The target was an Rrf2 family transcriptional regulator from Enterobacteriaceae, possibly a single domain of it: MMKDNSGSQRASVAVMVMIKFVKQYTGKPISLRQLSKETVSLSYLEQIFRYLRESSLVKATRGPGGGYIPTKENYSVGDIVRAMKCSGLYTQHVILAALDNISLTSLQEDTNYQLSAIE

The starting binder was a 124-residue nanobody, numbered here sequentially along its chain: QVKLEESGGGSVQTGGSLRLTCAASGRTFSLLNMGWFRQAPGKEREFVSGITAGDGSTGYADSVKGRFTISRDNAKNTVDLQMNSLKPEDTAIYYCAALLVAFTGGAVILREYWGQGTQVTVSS

Predicted structure:
């Protein structure tokens, strides 16, 4: 493999995290500690949410009951990929347009892809 | 694992044509967004062309529009880059790249794969 792009792994995890985040959101902020129970370590979530916050995909709230809230009602895979600062094919207009057509809501409903076909 | 193999590189005179082919291994070809990048000596790698997995939408760098054509053949698991009206500035190592987008329950797989590259040399 000529290049290993750590952006791809971060983007894959971030999509999964955001699916769980929007699924758990009921109108009240969600803490990263709460989210880590069903996703990845707290420290990795802090890294992902820093990127998401910098891209305005989530908003931090302070004080009692603080945490994160979404800034959009619907997210695409393209939104997440842009926020994760990926390189290579991820930066190309035609590829990002295709990723923009994949909503996180549709991923929650479509589970038919088989992992065995990937590897 | 996806593996990519480029072929069709070589030497040609200005104004000539070459056709590059990228063969992808594995059963996931229909999920691969494919593209070509190139890198000339002393320069950064740059995007040349791409084609999406779904509807086959294509994109091109401004420097190659109208001269290069990307196409895919899902039956052969290949992506081709037809390069016409070649110029010395097109001299580079051309790399095939693939972005796998696959879904499972509550997860997505995003994986990027790269070929080893094939040399294209355009003489004046």
């Amino acid at each position: 493999m000529m290049k290993d792009n750590s952006g791809s792994q971060r983007a894959s995890v971030a999509v999964m995290v955001m699916i769980k985040f929007v699924k758990q959101y009921t109108g009240k902020p969600i803490s990263l500690r709460q989210l880590s129970k069903e996703t990845v370590s707290l420290s990795y979530l802090e890294q992902i949410f820093r990127y998401l916050r910098e891209s305005s995909l989530v908003k931090a709230t302070r004080g009692p009951g603080g945490g994160y809230i979404p800034t959009k009602e619907n997210y695409s895979v393209g939104d997440i990929v842009r926020a994760m600062k990926c390189s290579g094919l991820y930066t190309q207009h035609v590829i990002l347009a295709a990723l923009d057509n994949i909503s996180l809501t549709s991923l929650q409903e479509d589970t038919n892809y088989q992992l065995s076909a990937i590897e | 694992q996806v593996k990519l193999e480029e072929s069709g590189g070589g030497s040609v005179q200005t104004g000539g044509s070459l056709r590059l082919t990228c063969a992808a291994s594995g059963r996931t070809f229909s999920l691969l967004n494919m593209g070509w990048f190139r890198q000339a000596p002393g320069k950064e790698r740059e995007f040349v062309s791409g084609i999406t997995a779904g509807d086959g939408s294509t994109g091109y760098a401004d420097s190659v529009k109208g001269r290069f054509t990307i196409s895919r053949d899902n039956a052969k698991n290949t992506v081709d880059l037809q390069m016409n009206s070649l110029k010395p500035e097109d001299t580079a190592i051309y790399y095939c790249a693939a972005l796998l987008v696959a879904f499972t329950g509550g997860a997505v797989i995003l994986r990027e794969y790269w070929g080893q590259g094939t040399q294209v040399t355009v003489s004046s």

The site was largely helical. It included the target's Ala11, Ser12 and Val15, a mostly hydrophobic stretch from Leu89 to Leu99, and the segment from Leu107 to Leu115. The nanobody met it mainly through CDR3, with help from CDR1, CDR2 and the framework. All structures and binding outcomes described here were computed, not measured.

The first mutant, p.Ser57Trp/p.Gly106Met/p.Arg111Met, was a large predicted regression from the parent sequence. Ser57 in CDR2 and Gly106 and Arg111 in CDR3 had only grazed the target, yet replacing them left no reliable pose. The added bulk at 57 and 106 may have been hard to accommodate, but no single mutation could be blamed.

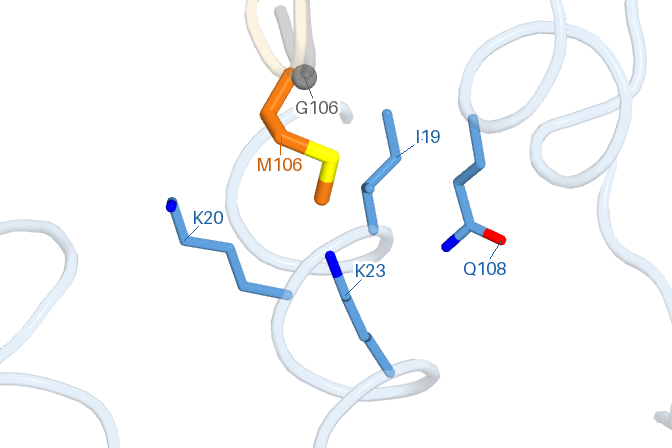
Binder p.Gly106Met near target Ile19, Lys20, Lys23 and Gln108, with old side chains in gray, new ones in orange and target residues in blue. Only one of the repeated predictions is pictured each time, with dashes for its possible hydrogen bonds; only those that persist from model to model count as bonds in the text.

For p.Ile51Val/p.Val108His/p.Leu110Phe, the computed verdict was strongly detrimental. In CDR3, His108 reached beyond target Val15 to Met16, Ile19 and Leu107, while Phe110 added Ser8, Val15 and Val77. In CDR2, Val51 lost a faint contact with target Ile95. Touching more did not mean fitting better, perhaps because polar histidine suited that greasy surface poorly.

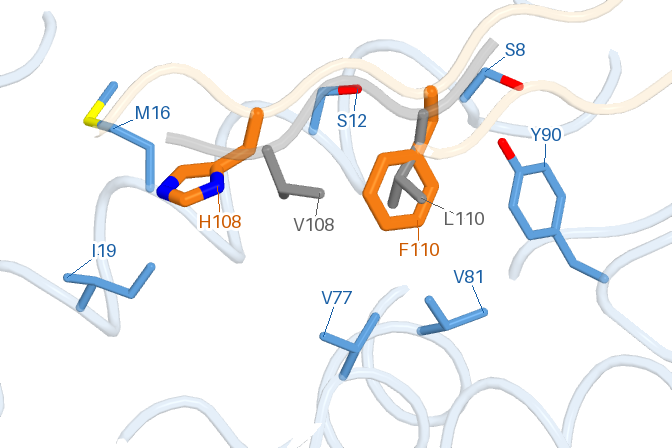
Binder p.Val108His/p.Leu110Phe with target Ser8, Ser12, Met16, Ile19, Val77, Val81 and Tyr90.

Under p.Thr52Leu, predicted binding was worse. Leucine lay against target Val94 just as threonine had, and binder Glu112 picked up a contact with target Ser6. These contacts did not explain the decline, although the longer side chain had found no new partner.

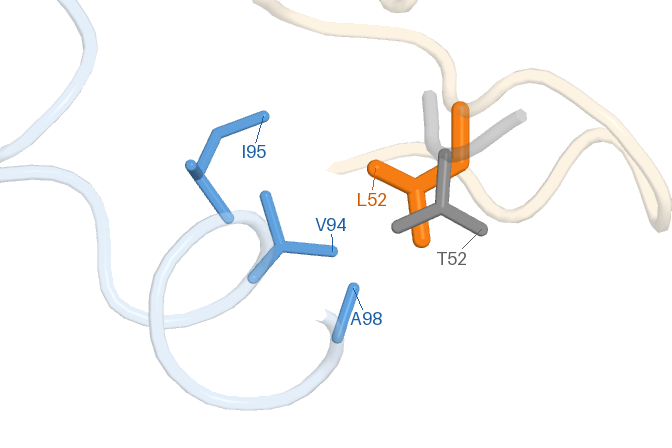
Binder p.Thr52Leu beside target Val94, Ile95 and Ala98.

Swapping in p.Asn33Met made the nanobody a stronger predicted binder. Asparagine at this CDR1 position had rested on target Ile95, and methionine kept that contact while extending to Ala98. A flexible, nonpolar side chain probably matched this hydrophobic helix face better than an amide did. This mutant became the parent sequence.

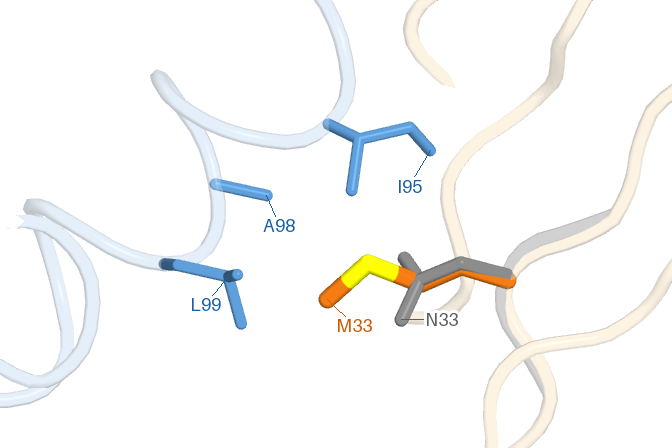
Binder p.Asn33Met against target Ile95, Ala98 and Leu99.

With p.Ser57Glu/p.Gly105Arg, the prediction showed essentially no change from the parent sequence. Glu57 skimmed target Val94 as serine had, Arg105 lost glycine's marginal contact with target Thr111, and binder Ala107 settled against target Met16. Both charges seemed to be tolerated at the periphery, but neither was kept.

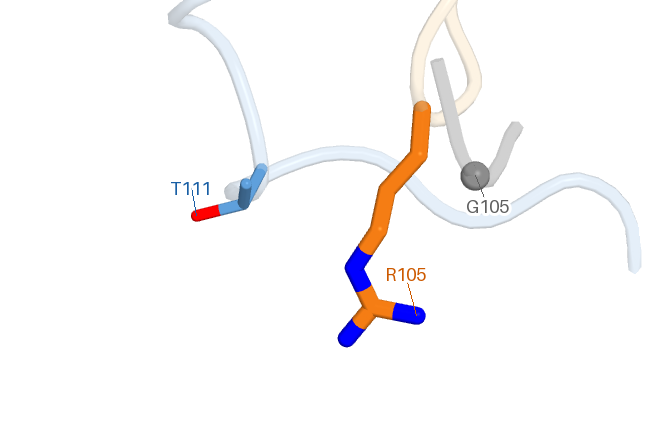
Binder p.Gly105Arg near target Thr111.

The p.Gly59Ala/p.Leu99Asn/p.Gly106Asn mutant was predicted to be highly detrimental. Binder Asn99 touched target Leu89 as well as Tyr90, but placed a polar amide where leucine had offered hydrocarbon, a plausible cost. Ala59 lost a weak contact with target Val94, and Asn106 remained marginal. Elsewhere, despite some new contacts, binder Met33 and Thr52 left target Ala98, and binder Glu112 lost its hydrogen bond to the target's Leu89 backbone.

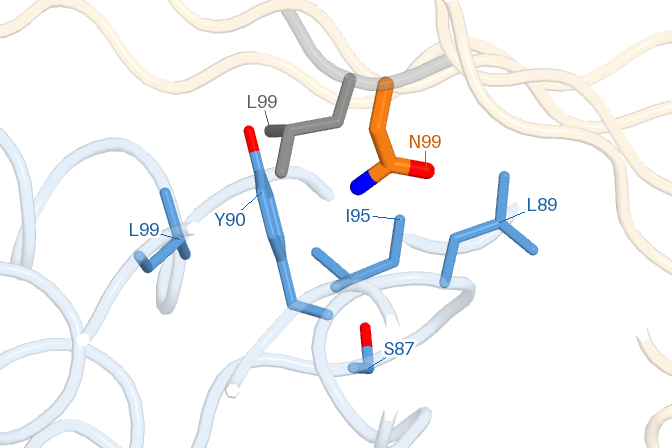
Binder p.Leu99Asn among target Ser87, Leu89, Tyr90, Ile95 and Leu99.

Modelled binding under p.Met34Ser/p.Thr52Ser was much worse. Thr52 had packed against target Val94 and Ala98, whereas serine, lacking its methyl group, only brushed Ala98. Ser34 gave up a slight contact with target Leu89. Since position 34 usually points into a nanobody's core, weakened support for CDR1 may also have contributed.

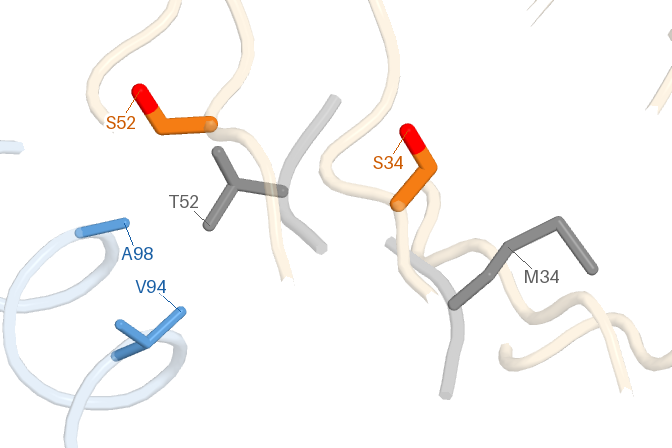
Binder p.Met34Ser/p.Thr52Ser with target Val94 and Ala98.

Introducing p.Ser57Asp/p.Thr58Ala gave a stronger binder in the predictions. Both CDR2 positions grazed target Val94 before and after, so the contacts offered no explanation. An effect on the loop's shape or charge was possible. Both mutations joined Met33 in the parent sequence.

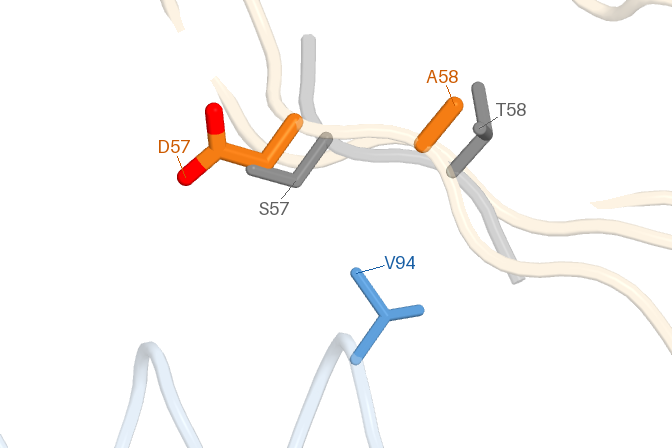
Binder p.Ser57Asp/p.Thr58Ala near target Val94.

Next, p.Gly35Val/p.Leu110Gln/p.Glu112Asn produced a steep computed regression, and no dependable pose emerged. Leu110 had nestled against target Ala11, Ser12 and Val77, and Glu112 had hydrogen-bonded to the target's Leu89 backbone. Making the first polar and shortening the second could each have hurt, as could adding bulk at binder Gly35, close to target Leu89.

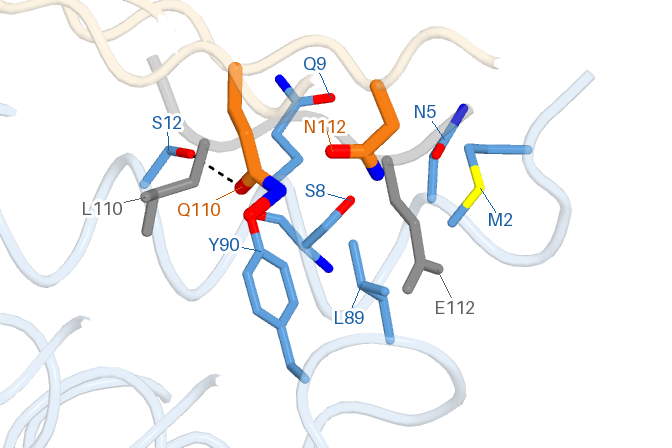
Binder p.Leu110Gln/p.Glu112Asn with target Met2, Asn5, Ser8, Gln9, Ser12, Leu89 and Tyr90.

The reversion p.Ala58Thr came out as detrimental in the modelling. Position 58 still only skimmed target Val94. Farther away, binder Phe103 lost its backbone hydrogen bond with target Tyr113 and binder Val108 left target Met16, although binder Gln1 gained a backbone bond with target Ile118. With Asp57 held constant, this isolated a preference for alanine, apparently an indirect one.

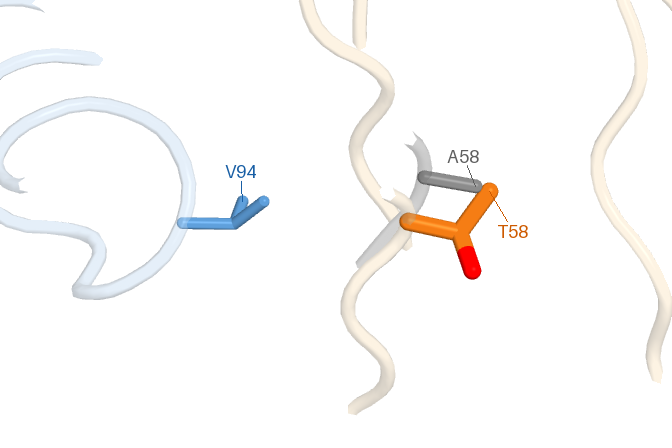
Binder p.Ala58Thr near target Val94.

With p.Thr104Ser, binding was expected to be worse. Serine still lay against target Leu115, but the neighboring binder Phe103 exchanged its Gln108 contact and Tyr113 backbone bond for packing against target Ile102 and Tyr113. Binder Leu99 also parted from the target's Leu99. Threonine's branched side chain may have helped hold this part of CDR3 in position.

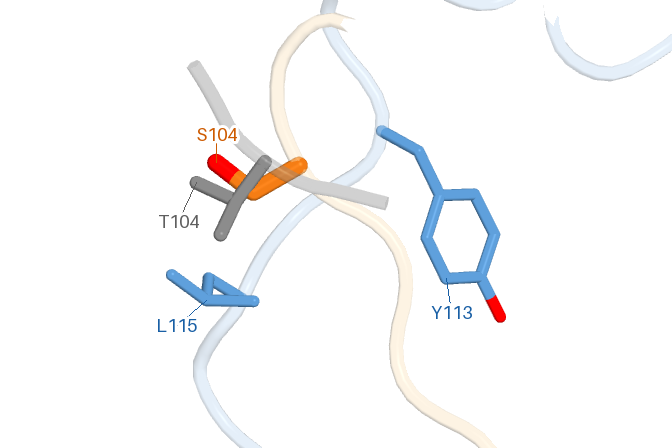
Binder p.Thr104Ser beside target Tyr113 and Leu115.

Swapping in p.Val108Asn/p.Leu110Phe left a far weaker predicted binder. Val108 had covered target Val15, Met16 and Leu107, while asparagine merely brushed Ser12. Phe110 spread onto target Val15, Val81 and Tyr90, but binder Phe103 lost its bond with target Tyr113. Both Phe110 mutants also carried a polar residue at 108, so the ring's own effect remained uncertain.

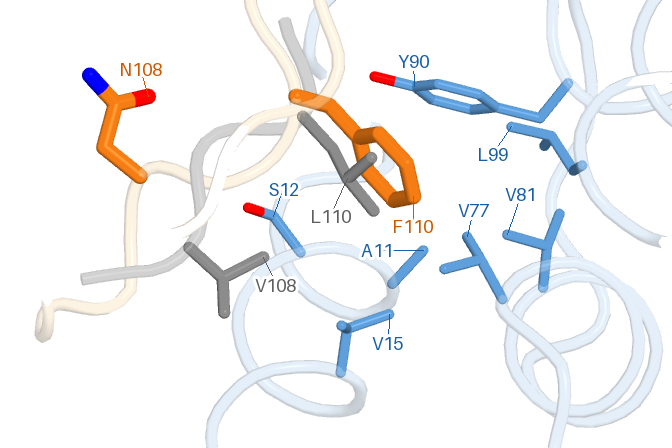
Binder p.Val108Asn/p.Leu110Phe with target Ala11, Ser12, Val15, Val77, Val81, Tyr90 and Leu99.

The p.Phe103Leu/p.Thr104Ser mutant was a major predicted regression from the parent sequence. Leu103 kept target Leu107 but traded Gln108 for Gln114, and its backbone bond moved from Tyr113 to Leu115. Ser104 now scarcely reached target Leu115. The drop exceeded that for Ser104 alone, suggesting that the aromatic ring helped keep the loop in register.

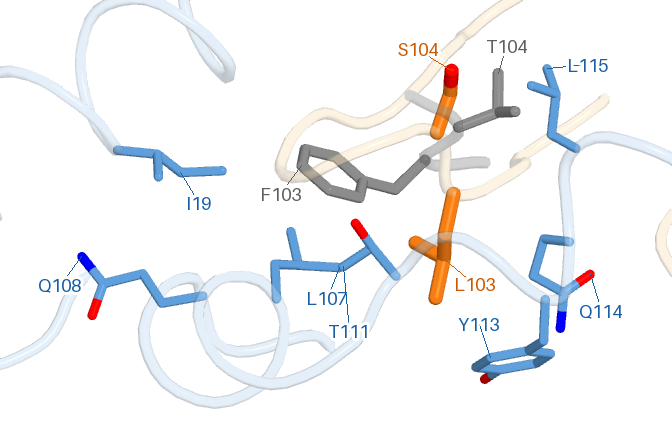
Binder p.Phe103Leu/p.Thr104Ser with target Ile19, Leu107, Gln108, Thr111, Tyr113, Gln114 and Leu115.

On p.Leu110Tyr, the modelled verdict was severely detrimental. This mutation alone left no trustworthy pose. Leucine had fitted against target Ala11, Ser12 and Val77, with a backbone hydrogen bond to Ser12. Phenylalanine had at least allowed a pose in other backgrounds, so tyrosine's extra length and hydroxyl may have been too much for this space.

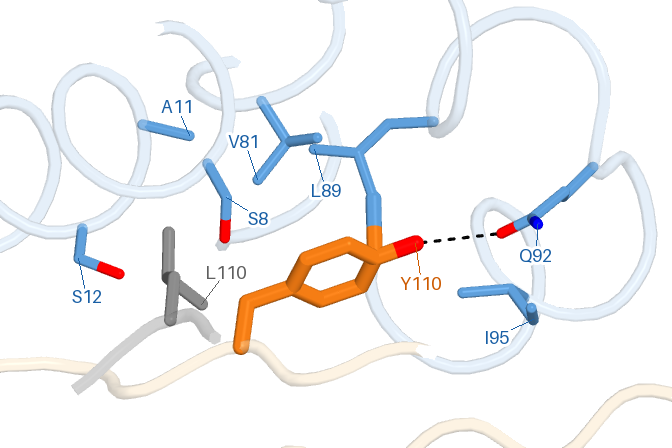
Binder p.Leu110Tyr with target Ser8, Ala11, Ser12, Val81, Leu89, Gln92 and Ile95.

Under p.Leu31Arg/p.Leu99Ile/p.Phe103Tyr, computed binding was better. In CDR1, Arg31 turned a glancing contact into a hydrogen bond to the target's Asn112 backbone. Binder Ile99 stayed on target Tyr90 and exchanged target Leu99 for Leu89, while Tyr103 preserved phenylalanine's contacts. Binder Leu110 lost its bond to target Ser12. The credit could not be divided, and all three mutations entered the parent sequence.

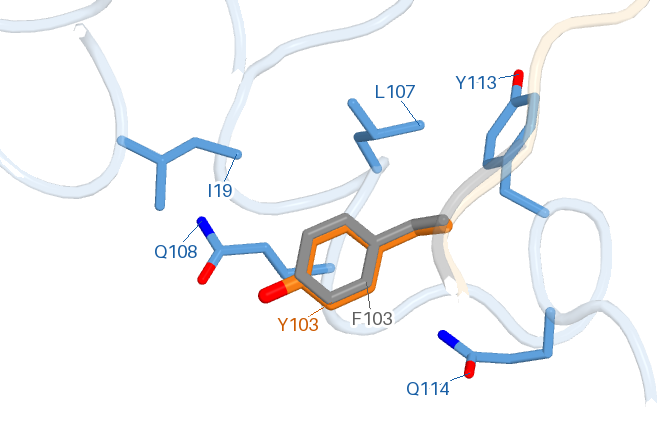
Binder p.Phe103Tyr with target Ile19, Leu107, Gln108, Tyr113 and Gln114.

Substituting p.Thr52Ile yielded a much weaker predicted binder. Isoleucine touched target Val94 and Ala98 as threonine had, and binder Val101 gained target Ile102, so the contacts did not account for the loss. Taken with the leucine and serine mutants, the result suggested that threonine's compact shape and hydroxyl together suited this position.

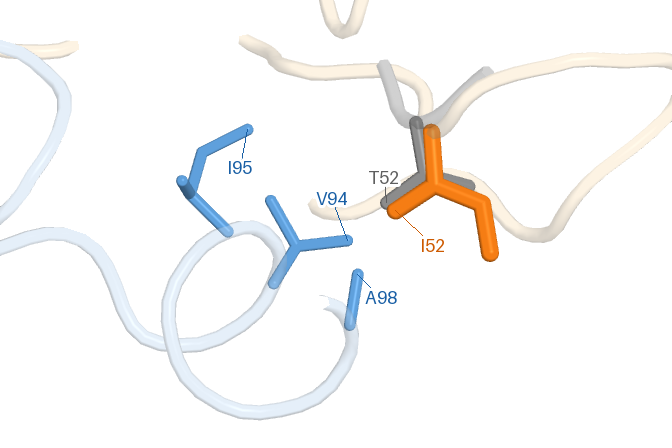
Binder p.Thr52Ile beside target Val94, Ile95 and Ala98.

The best design overall therefore carried p.Leu31Arg/p.Asn33Met/p.Ser57Asp/p.Thr58Ala/p.Leu99Ile/p.Phe103Tyr. It was predicted to bind far better than the starting nanobody, with a confidently modelled interface: QVKLEESGGGSVQTGGSLRLTCAASGRTFSRLMMGWFRQAPGKEREFVSGITAGDGDAGYADSVKGRFTISRDNAKNTVDLQMNSLKPEDTAIYYCAAILVAYTGGAVILREYWGQGTQVTVSS

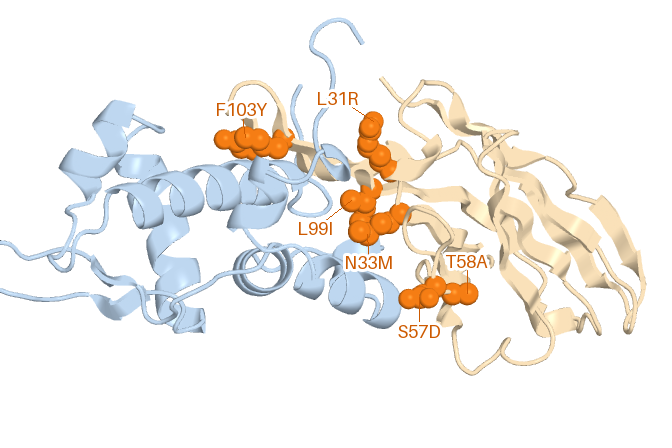
The final complex, with the target in pale blue, the binder in pale orange and side chains that differ from the start as orange spheres.

The predictions favored nonpolar side chains of the appropriate size across the middle of this site. Binder Met33 covered target Ile95, Ala98 and Leu99, and binder Ile99 met target Leu89 and Tyr90. Binder Val108 lay against target Val15, Met16 and Leu107, and binder Leu110 against target Ala11, Ser12 and Val77. The framework's Phe37 and Phe47, never varied, rested on target Leu89 and Gln92 respectively.

Around that center, the models preferred an aromatic residue at binder position 103, packed against target Leu107 and Gln108 with its backbone bonded to Tyr113. They favored threonine at binder position 104 beside target Leu115, and at 52 beside target Val94 and Ala98. Alanine was preferred to threonine at binder position 58, while Arg31 and Asp57 were supported only in combination with other mutations.

The predictions argued against tyrosine at 110, larger aliphatic residues at 52 and serine at 104. Polar residues at 99, 108 or 110 also looked risky, though they were only tried alongside other changes. Extra contacts alone were a poor guide to predicted binding.